# Redesigning a minibinder for a mycobacterial single-stranded DNA-binding protein

The target is single-stranded DNA-binding protein from Mycobacteriaceae.

Target sequence: MFETPITVVGNIVTNPFRQRVGDQEVIRFRMASNSRRRTPDGGWEPGNSLFVSVSCWGKLVTGVGASLGKGDAVIVVGQVYTSEYDDREGVRRSSVEVRATAVGPDLNRCVARIETLRQTGAPGAADAPEAAETDADADTDVPSDELGDTADPEALPLSA

Starting minibinder: NFEDEEVEKMKEDLDEAGEVKKILKRKLKKGEATEKEKRMLKMIEQGDFDFSEARKLYLKYKNQ

In silico complex, binder last:
């Protein structure tokens, strides 16, 4: 009925590329998620593989474009569906598509430095105090329900 | 290797969606878009569409 949520953990296996769809930018890449399975002697061997095409729209484009590339270990959260098409030879094929809502490095498998995006409209103001963001709401009169809670606690001298 | 073919397919998907989006916007502006076409345009604008459905429309419009 509705789209299926999915979390995919694995590696980027193609170079992410940026392309436009009309007035929107999109980043797409292929990603592989490879399982392991235990052997009878207690070791490990390769298990099943999942390959997906990941599409990143909107604000993800900036972060993915600046941060991630082929080979990187990533976690992708999004919605999954199967897309079917005929290839150039007329053979019916399908791909597993994920529309990402979040993408990040898999920190169990790498280290990362996080750069928080700031407002970019005034380059010289980037070093300024944050007063412009706070909107000065600290002295605003609160609803009267806050006044009801201070029923005079310091007026209770218990020194008997 | 086969990864180059898959990358090219992913690029073609976006090219086709872009052309379909352009055609659908033109049809909507002229009042010629069907209800199905209006829905498809909204889905493309939201990034919430099946690339194979966009390709079907792309091929249909290319032959006109």
């Amino acid at each position: 009925m509705f789209e299926t949520p999915i979390t995919v953990v694995g590696n980027i296996v193609t170079n992410p590329f940026r392309q436009r769809v009309g007035d929107q930018e999109v980043i797409r890449f292929r990603m592989a998620s490879n399982s392991r399975r235990r052997t009878p002697d207690g070791g490990w061997e390769p298990g099943n593989s999942l390959f997906v095409s990941v599409s990143c729209w909107g604000k993800l484009v900036t972060g993915v474009g600046a941060s991630l590339g082929k080979g990187d270990a990533v976690i992708v959260v999004g919605q999954v569906y199967t897309s079917e098409y005929d290839d150039r030879e007329g053979v019916r094929r399908s791909s597993v598509e994920v529309r990402a809502t979040a993408v990040g490095p898999d920190l169990n498998r790498c280290v990362a430095r996080i750069e928080t995006l700031r407002q970019t409209g005034a380059p010289g103001a980037a070093d300024a105090p944050e007063a412009a963001e706070t909107d000065a709401d600290a002295d605003t009169d609160v609803p009267s329900d806050e006044l009801g809670d201070t029923a005079d606690p310091e007026a209770l001298p218990l020194s008997a | 290797n086969f990864e180059d073919e898959e990358v090219e397919k992913m690029k073609e998907d976006l090219d086709e969606a872009g052309e379909v989006k352009k055609i659908l916007k033109r049809k909507l502006k002229k009042g010629e878009a069907t209800e199905k076409e209006k829905r498809m345009l909204k889905m493309i604008e939201q990034g919430d569409f099946d690339f194979s459905e966009a390709r079907k429309l792309y091929l249909k419009y290319k032959n006109q």

Every structure and binding effect described here is a computational prediction, not a measurement.

## Round 1

Is V7I+K9R+S52T a favourable change for binding the target?

Prediction: No, it is strongly unfavourable. The starting sequence remains the working design.

In the binder's first helix, Val7 packs against the target's Thr14 and Phe17, and Lys9 against its Tyr85. Ser52, in the third helix, only grazes the target. The substitutions look conservative, yet the variant cannot be placed reliably, leaving the cause unclear.

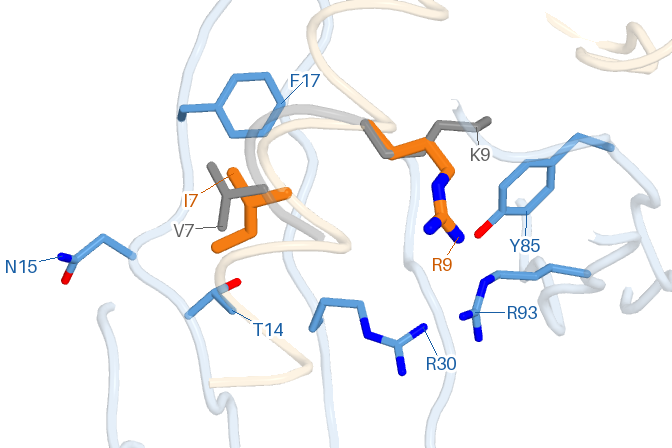
V7I and K9R laid onto the earlier pose near target Thr14, Phe17 and Tyr85, with old side chains gray, new ones orange and target residues blue. Throughout, dashed lines are the polar contacts of just the one model drawn; some don't hold up in repeat predictions, and the text doesn't count them.

## Round 2

What does K21I+D50F+F51S do to binding?

Prediction: It impairs binding severely, and is dropped.

Binder Lys21, in the first helix, packs against target Val21, hydrogen-bonds to that residue's backbone and to Gln24, and forms a salt bridge with Asp23. Isoleucine offers only packing, against Val21 and Gly22. Binder Phe50 largely loses touch with target Tyr81, while Ser51 trades packing on Arg28 for a hydrogen bond to Ser83. Any of these losses could contribute.

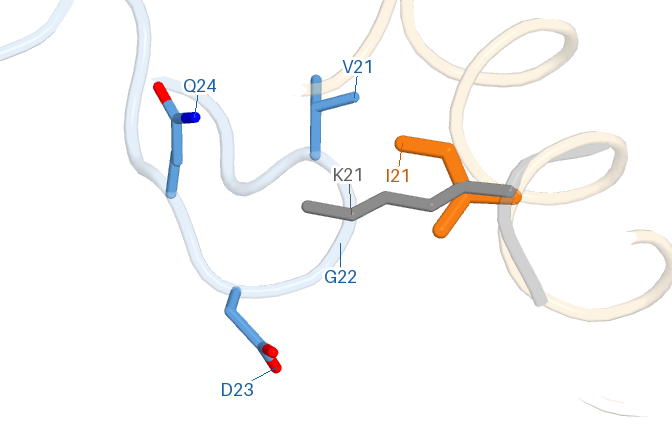
K21I beside target Val21, Gly22, Asp23 and Gln24.

## Round 3

Which binds more tightly, the E6L+K9I+L14I variant or the working design?

Prediction: The working design, by a wide margin.

The variant has no dependable bound structure. Leucine cannot reproduce binder Glu6's salt bridge with target Arg30. Binder Leu14 nestles among target Phe17, Gln19, Val21, Val26 and Arg28, where isoleucine, which branches closer to the backbone, may fit poorly. K9I also shortens the side chain facing target Tyr85.

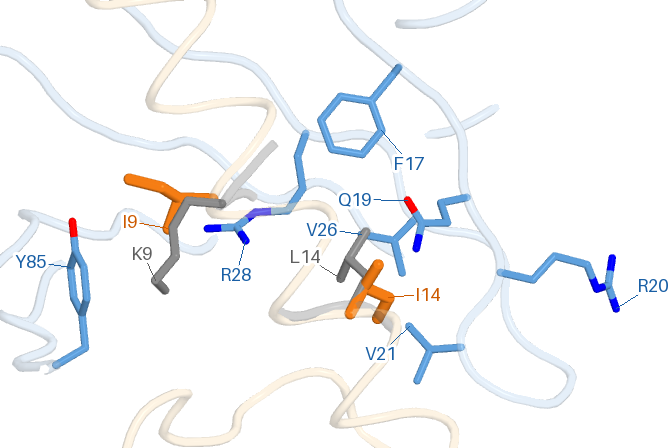
L14I and K9I laid onto the earlier pose near target Phe17, Val21, Val26, Arg28 and Tyr85.

## Round 4

Following K9R+D48N+D50N, how does the binder compare with the working design?

Prediction: It binds better, and becomes the new working design.

In the binder's loop, Asp48 forms a salt bridge with target Arg99 but sits near the target's negatively charged Glu3. Neutral Asn48 plausibly relieves that repulsion while hydrogen-bonding to and packing against Arg99. Asn50 keeps its contact with target Tyr81 and adds a hydrogen bond to the Thr82 backbone.

Nearby, binder Phe51 gains packing on target Glu97, and Ser52 a backbone hydrogen bond to Ser83. Arg9 still rests on target Tyr85, suggesting that K9R alone does not explain round 1.

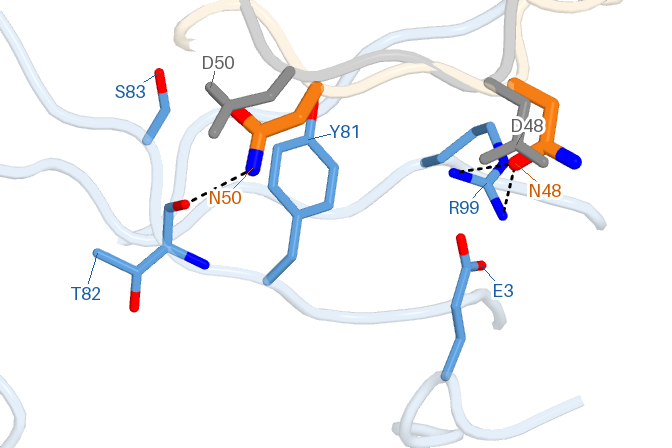
D48N and D50N near target Glu3, Tyr81, Thr82 and Arg99.

## Round 5

Does the R9E+K11N+K25R version have improved binding?

Prediction: No, binding declines sharply, so the working design stays.

R9E reverses the charge beside target Tyr85. K11N shortens a binder side chain that lies against target Phe17, at a position that also makes a backbone hydrogen bond to Gln19. Binder Lys25 only brushes target Asp23. Lost packing on the aromatic rings is a possible cause, but no trustworthy pose emerges to check it.

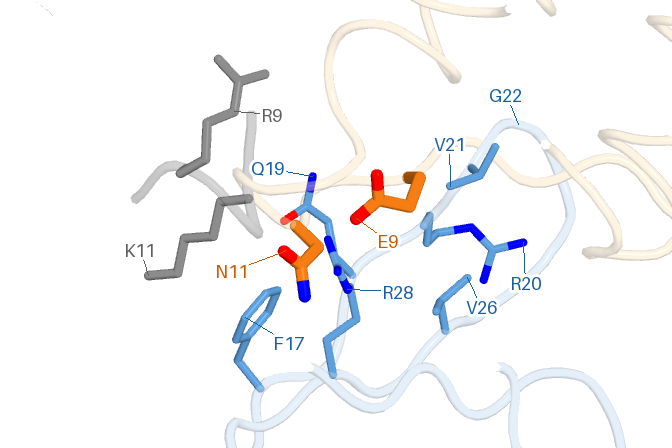
K11N and R9E laid onto the earlier pose, with target Phe17, Gln19 and Arg28.

## Round 6

Does E5D+D15T+F49P improve, impair or maintain binding?

Prediction: It likely improves binding, and all three substitutions are carried forward.

Binder position 5 makes no steady contact either way, and Thr15 retains the hydrogen bond to target Gln19. Pro49 preserves phenylalanine's packing on target Trp57 and its backbone hydrogen bond to Tyr81. Proline restricts the backbone, so it may steady the binder's loop.

The neighbouring contacts rearrange. Binder Asn48 gains a hydrogen bond to target Glu3, and Phe51 a backbone one to Tyr81, while round 4's new contacts with Thr82, Glu97 and Ser83 disappear. No single substitution can claim the gain.

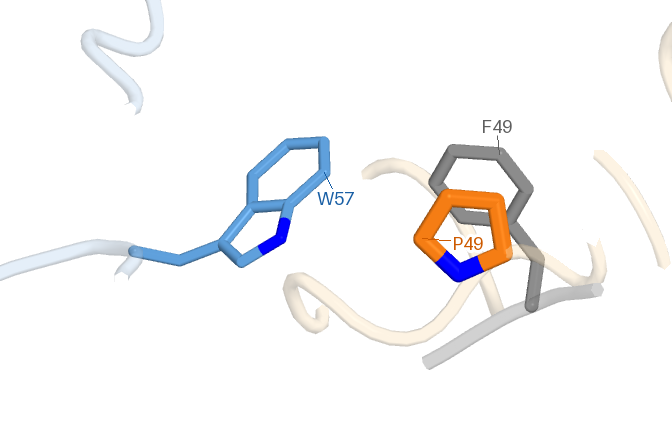
F49P beside target Trp57.

## Round 7

Would N48D+P49Q+R55A be favourable for binding?

Prediction: No, it is highly unfavourable and is not kept.

The pose shifts. Binder Asp48 loses the hydrogen bonds to target Glu3 and Arg99, and Gln49 packs on Tyr81 instead of Trp57. Ala55 gives up only a glancing contact with target Tyr85. Farther away, binder Glu6 loses its salt bridge to target Arg30. Restoring the negative charge and removing the proline may together unsettle the loop.

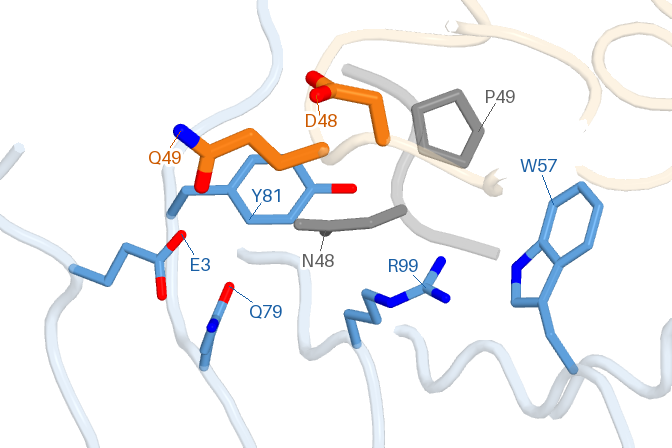
P49Q and N48D near target Glu3, Trp57, Tyr81 and Arg99.

## Round 8

What effect does R9M+I44Q+G47L have on binding?

Prediction: It weakens binding greatly, and the working design stands.

Methionine removes the positive charge beside target Tyr85. Binder Ile44, in the second helix, hydrogen-bonds through its backbone to target Gln24, while Gly47 lightly touches Gln24, Trp57 and Arg99. Glycine permits backbone angles that leucine disfavours, which could matter in this loop. With no reliable complex, that remains conjecture.

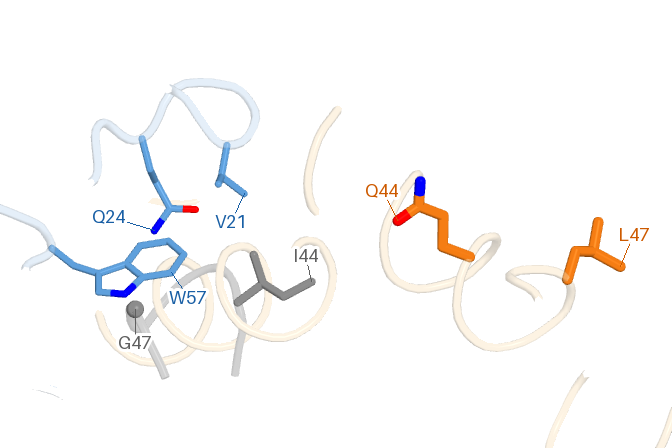
G47L and I44Q laid onto the earlier pose near target Val21, Gln24 and Trp57.

## Round 9

Between the T15D+K42R+M43K variant and the working design, which is the tighter binder?

Prediction: Neither; they look equivalent, so the working design is retained.

Binder Asp15 hydrogen-bonds to target Gln19 just as threonine does. Positions 42 and 43, in the binder's second helix, have no steady target contact before or after. This reversal at position 15 hints that D15T contributed little in round 6.

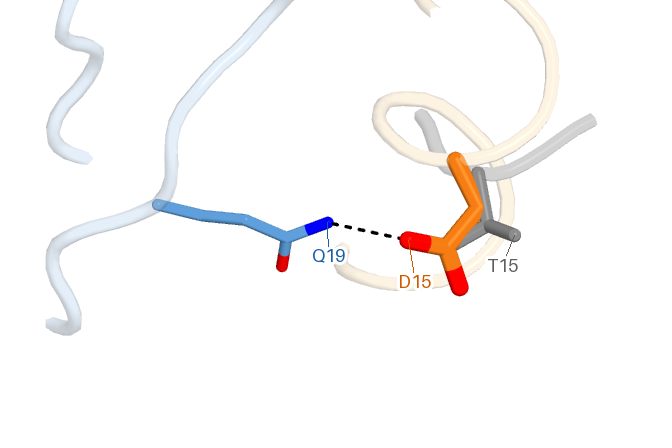
T15D beside target Gln19.

## Round 10

How does the binder compare with the working design after K21A+N50D+A54V?

Prediction: It binds far worse, and the substitutions are discarded.

Binder Ala21 is too short to keep lysine's contacts with target Val21, Asp23 and Gln24. Binder Lys25 picks up a salt bridge to Asp23, apparently without compensating. In the loop region, Asp50 leaves target Tyr81, and Phe51 loses its backbone hydrogen bond there. Binder position 54 makes no steady contact as either residue.

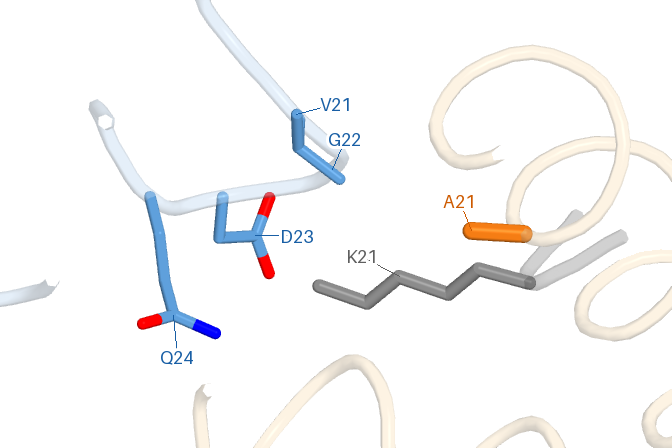
K21A near target Val21, Gly22, Asp23 and Gln24.

## Round 11

Is binding improved in the M10D+E45L+Q46N version?

Prediction: No, it falls steeply, leaving the working design in place.

Binder Met10 packs among target Phe17, Arg28, Phe29 and Arg30, and makes a backbone hydrogen bond to Arg28. Short, charged aspartate probably cannot replace that packing, even with arginines nearby. Binder Glu45 uses its backbone to bond to target Gln24, which Gln46 only skims. The variant yields no credible pose to separate these effects.

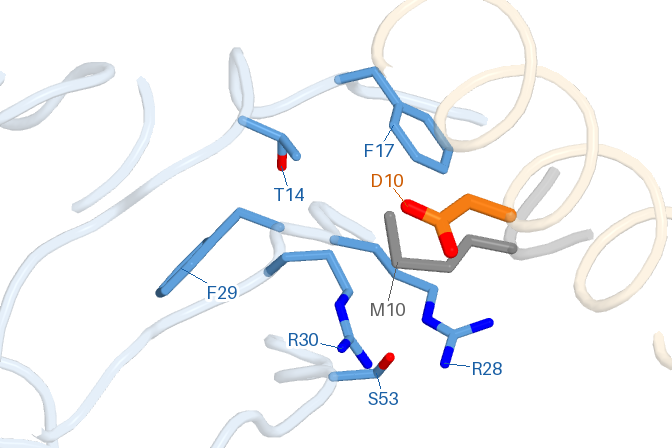
M10D laid onto the earlier pose among target Phe17, Arg28, Phe29 and Arg30.

## Round 12

Should M10I+K21R+N50D be expected to improve, impair or maintain binding?

Prediction: It likely impairs binding heavily, and is set aside.

Isoleucine keeps binder position 10 hydrophobic but lacks methionine's flexible reach toward target Phe17 and Phe29. Arginine keeps the charge near target Asp23 but changes the hydrogen-bonding geometry. N50D restores an acid beside target Tyr81. The complex is too uncertain to show which matters.

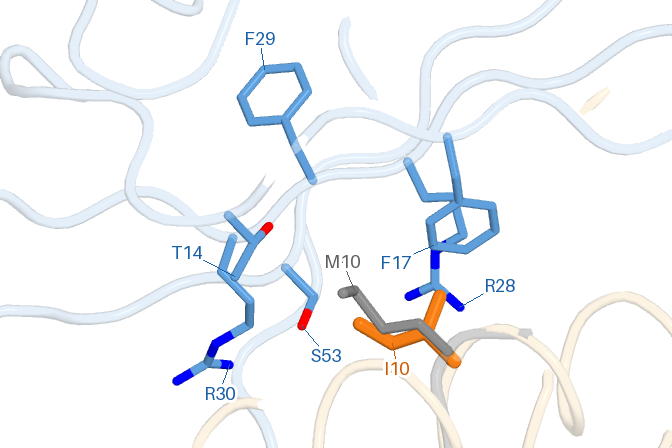
M10I laid onto the earlier pose among target Phe17, Arg28, Phe29 and Arg30.

## Round 13

Is K11L+D13S+N48Y a favourable set of substitutions?

Prediction: No, it is very unfavourable, and none is adopted.

D13S removes the binder's acid from beside target Glu97, but also sacrifices its salt bridge with Arg28. Bulky Tyr48 is unlikely to reproduce asparagine's hydrogen bonds to target Glu3 and Arg99. K11L alters the side chain lying on target Phe17. These are possible costs, as the variant's placement is unreliable.

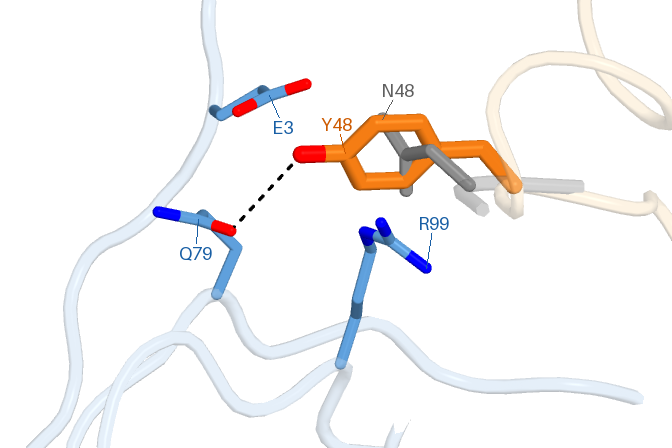
N48Y near target Glu3, Gln79 and Arg99.

## Round 14

What happens to binding with E12I+L14F+K21A?

Prediction: It is badly impaired, so nothing carries forward.

Binder Glu12 has only a marginal contact with target Arg88. Phenylalanine may be too large for Leu14's place among target Phe17, Val21 and Val26. K21A again removes the amine that reaches target Asp23 and Gln24. No convincing pose is found, so the blame cannot be divided.

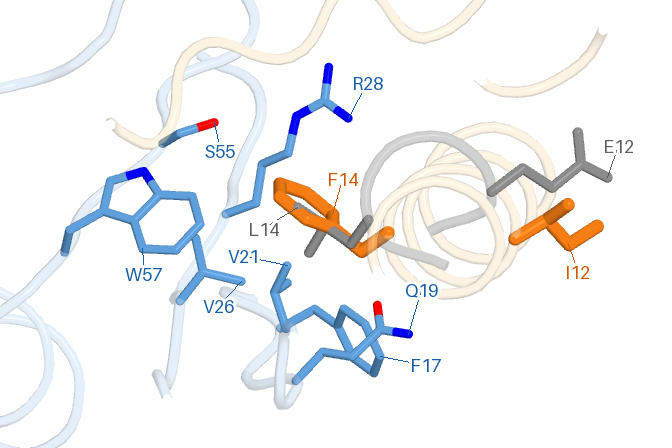
L14F and E12I, with target Phe17, Gln19, Val21, Val26 and Arg28.

## Round 15

Which holds the target more tightly, the D13E+E45W+G47P variant or the working design?

Prediction: The working design, which stays well ahead.

Binder Glu13 keeps both the salt bridge to target Arg28 and the like charge near Glu97. Trp45 trades a backbone hydrogen bond to target Gln24 for packing on Gln24 and Leu147, and Pro47 gains a backbone hydrogen bond to Arg99.

However, the pose shifts. The binder loses hydrogen bonds from Lys21 to target Val21 and from Ile44 to Gln24, along with Glu6's salt bridge to Arg30. The new contacts seem not to repay those losses.

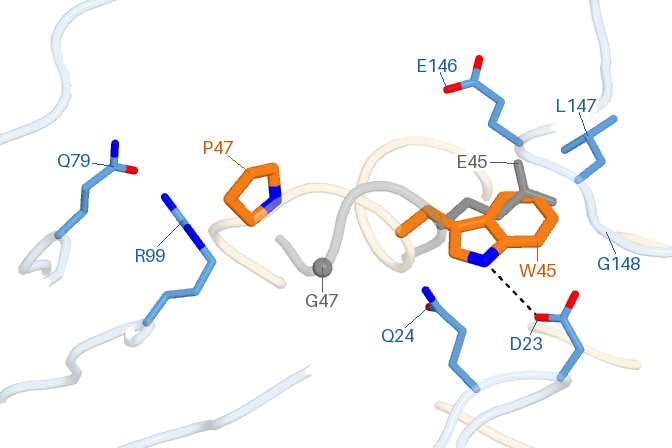
E45W and G47P near target Gln24, Arg99 and Leu147, with the old binder laid onto the new pose.

## Round 16

With G47S+N48F+S52R, how does binding compare with the working design's?

Prediction: It is much worse, and the variant is passed over.

G47S reduces the freedom of the binder's loop, and phenylalanine cannot make Asn48's side-chain hydrogen bonds to target Glu3 and Arg99. Binder Ser52 now hydrogen-bonds to target Ser83 and the Glu84 backbone, where arginine may be too long. There is no dependable structure to confirm these readings.

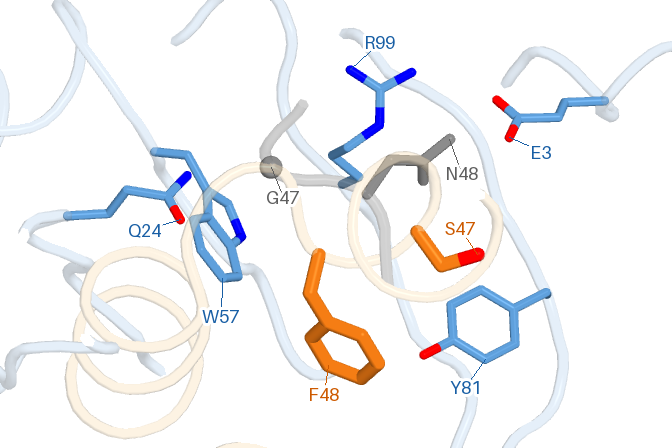
N48F and G47S laid onto the earlier pose near target Glu3, Trp57 and Arg99.

## Round 17

Does L14T+K21Y+I44V give improved binding?

Prediction: No, binding drops substantially, and the working design is unchanged.

Binder Thr14 still touches target Gln19 and hydrogen-bonds to Arg28, but gives up the packing on Phe17, Val21 and Val26. Tyr21 merely rests on target Gly22, and Val44 loses the backbone hydrogen bond to Gln24. Binder Asp13 also loses its salt bridge to target Arg28. Reduced hydrophobic packing and lost polar contacts probably both contribute.

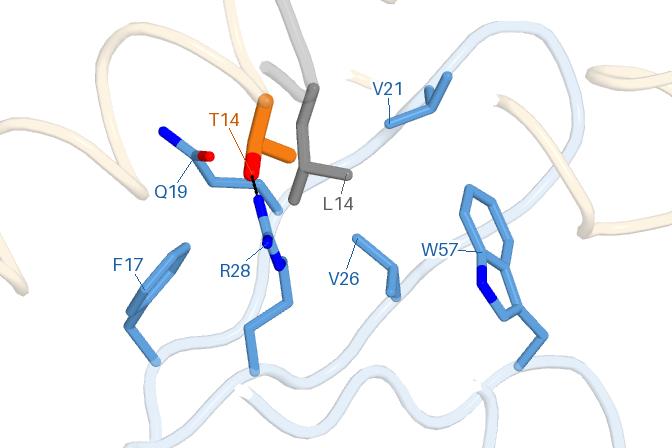
L14T among target Phe17, Gln19, Val21, Val26 and Arg28.

## The final design

The best design comes from round 6 and carries E5D+K9R+D15T+D48N+F49P+D50N. It is predicted to bind far better than the starting sequence, with a confidently modelled interface.

Final sequence: NFEDDEVERMKEDLTEAGEVKKILKRKLKKGEATEKEKRMLKMIEQGNPNFSEARKLYLKYKNQ

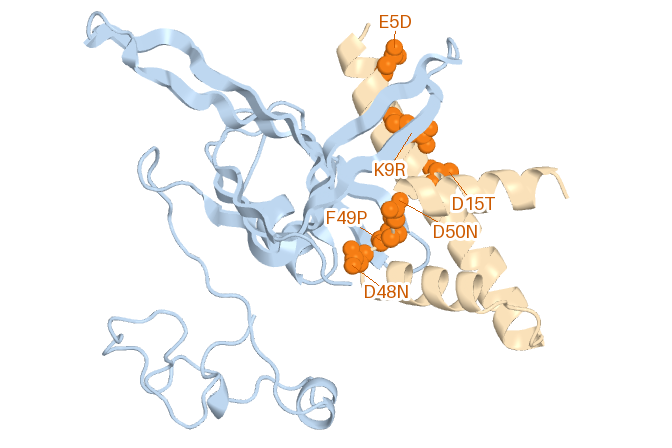
The final complex, with the target pale blue, the binder pale orange and side chains that differ from the start as orange spheres.

## What this target wants

Because substitutions were tried in groups, lessons about single positions are inferences.

On the binder's first helix, the predictions favour hydrophobic side chains of the right shape: Val7, Met10 and Leu14 around target Phe17. Acidic Glu6 and Asp13 pair with target Arg30 and Arg28, while long, basic residues at 9 and 11 lie against Tyr85 and Phe17. Lys21 suits target Val21, Asp23 and Gln24. Position 15 accepts threonine or aspartate as a partner for target Gln19.

Along the binder's loop and its flanks, they favour Gly47, neutral Asn48 between target Glu3 and Arg99, Pro49 on Trp57, and Asn50 on Tyr81. Phe51 packs on target Arg28, small polar Ser52 meets Ser83 and Glu84, and the backbone at 44 and 45 holds Gln24.

The predictions argue against replacing Met10, Leu14 or Lys21, even with similar residues. They also suggest avoiding acids at 48 and 50, aromatic rings at 48, and new contacts that come at the price of shifting the pose.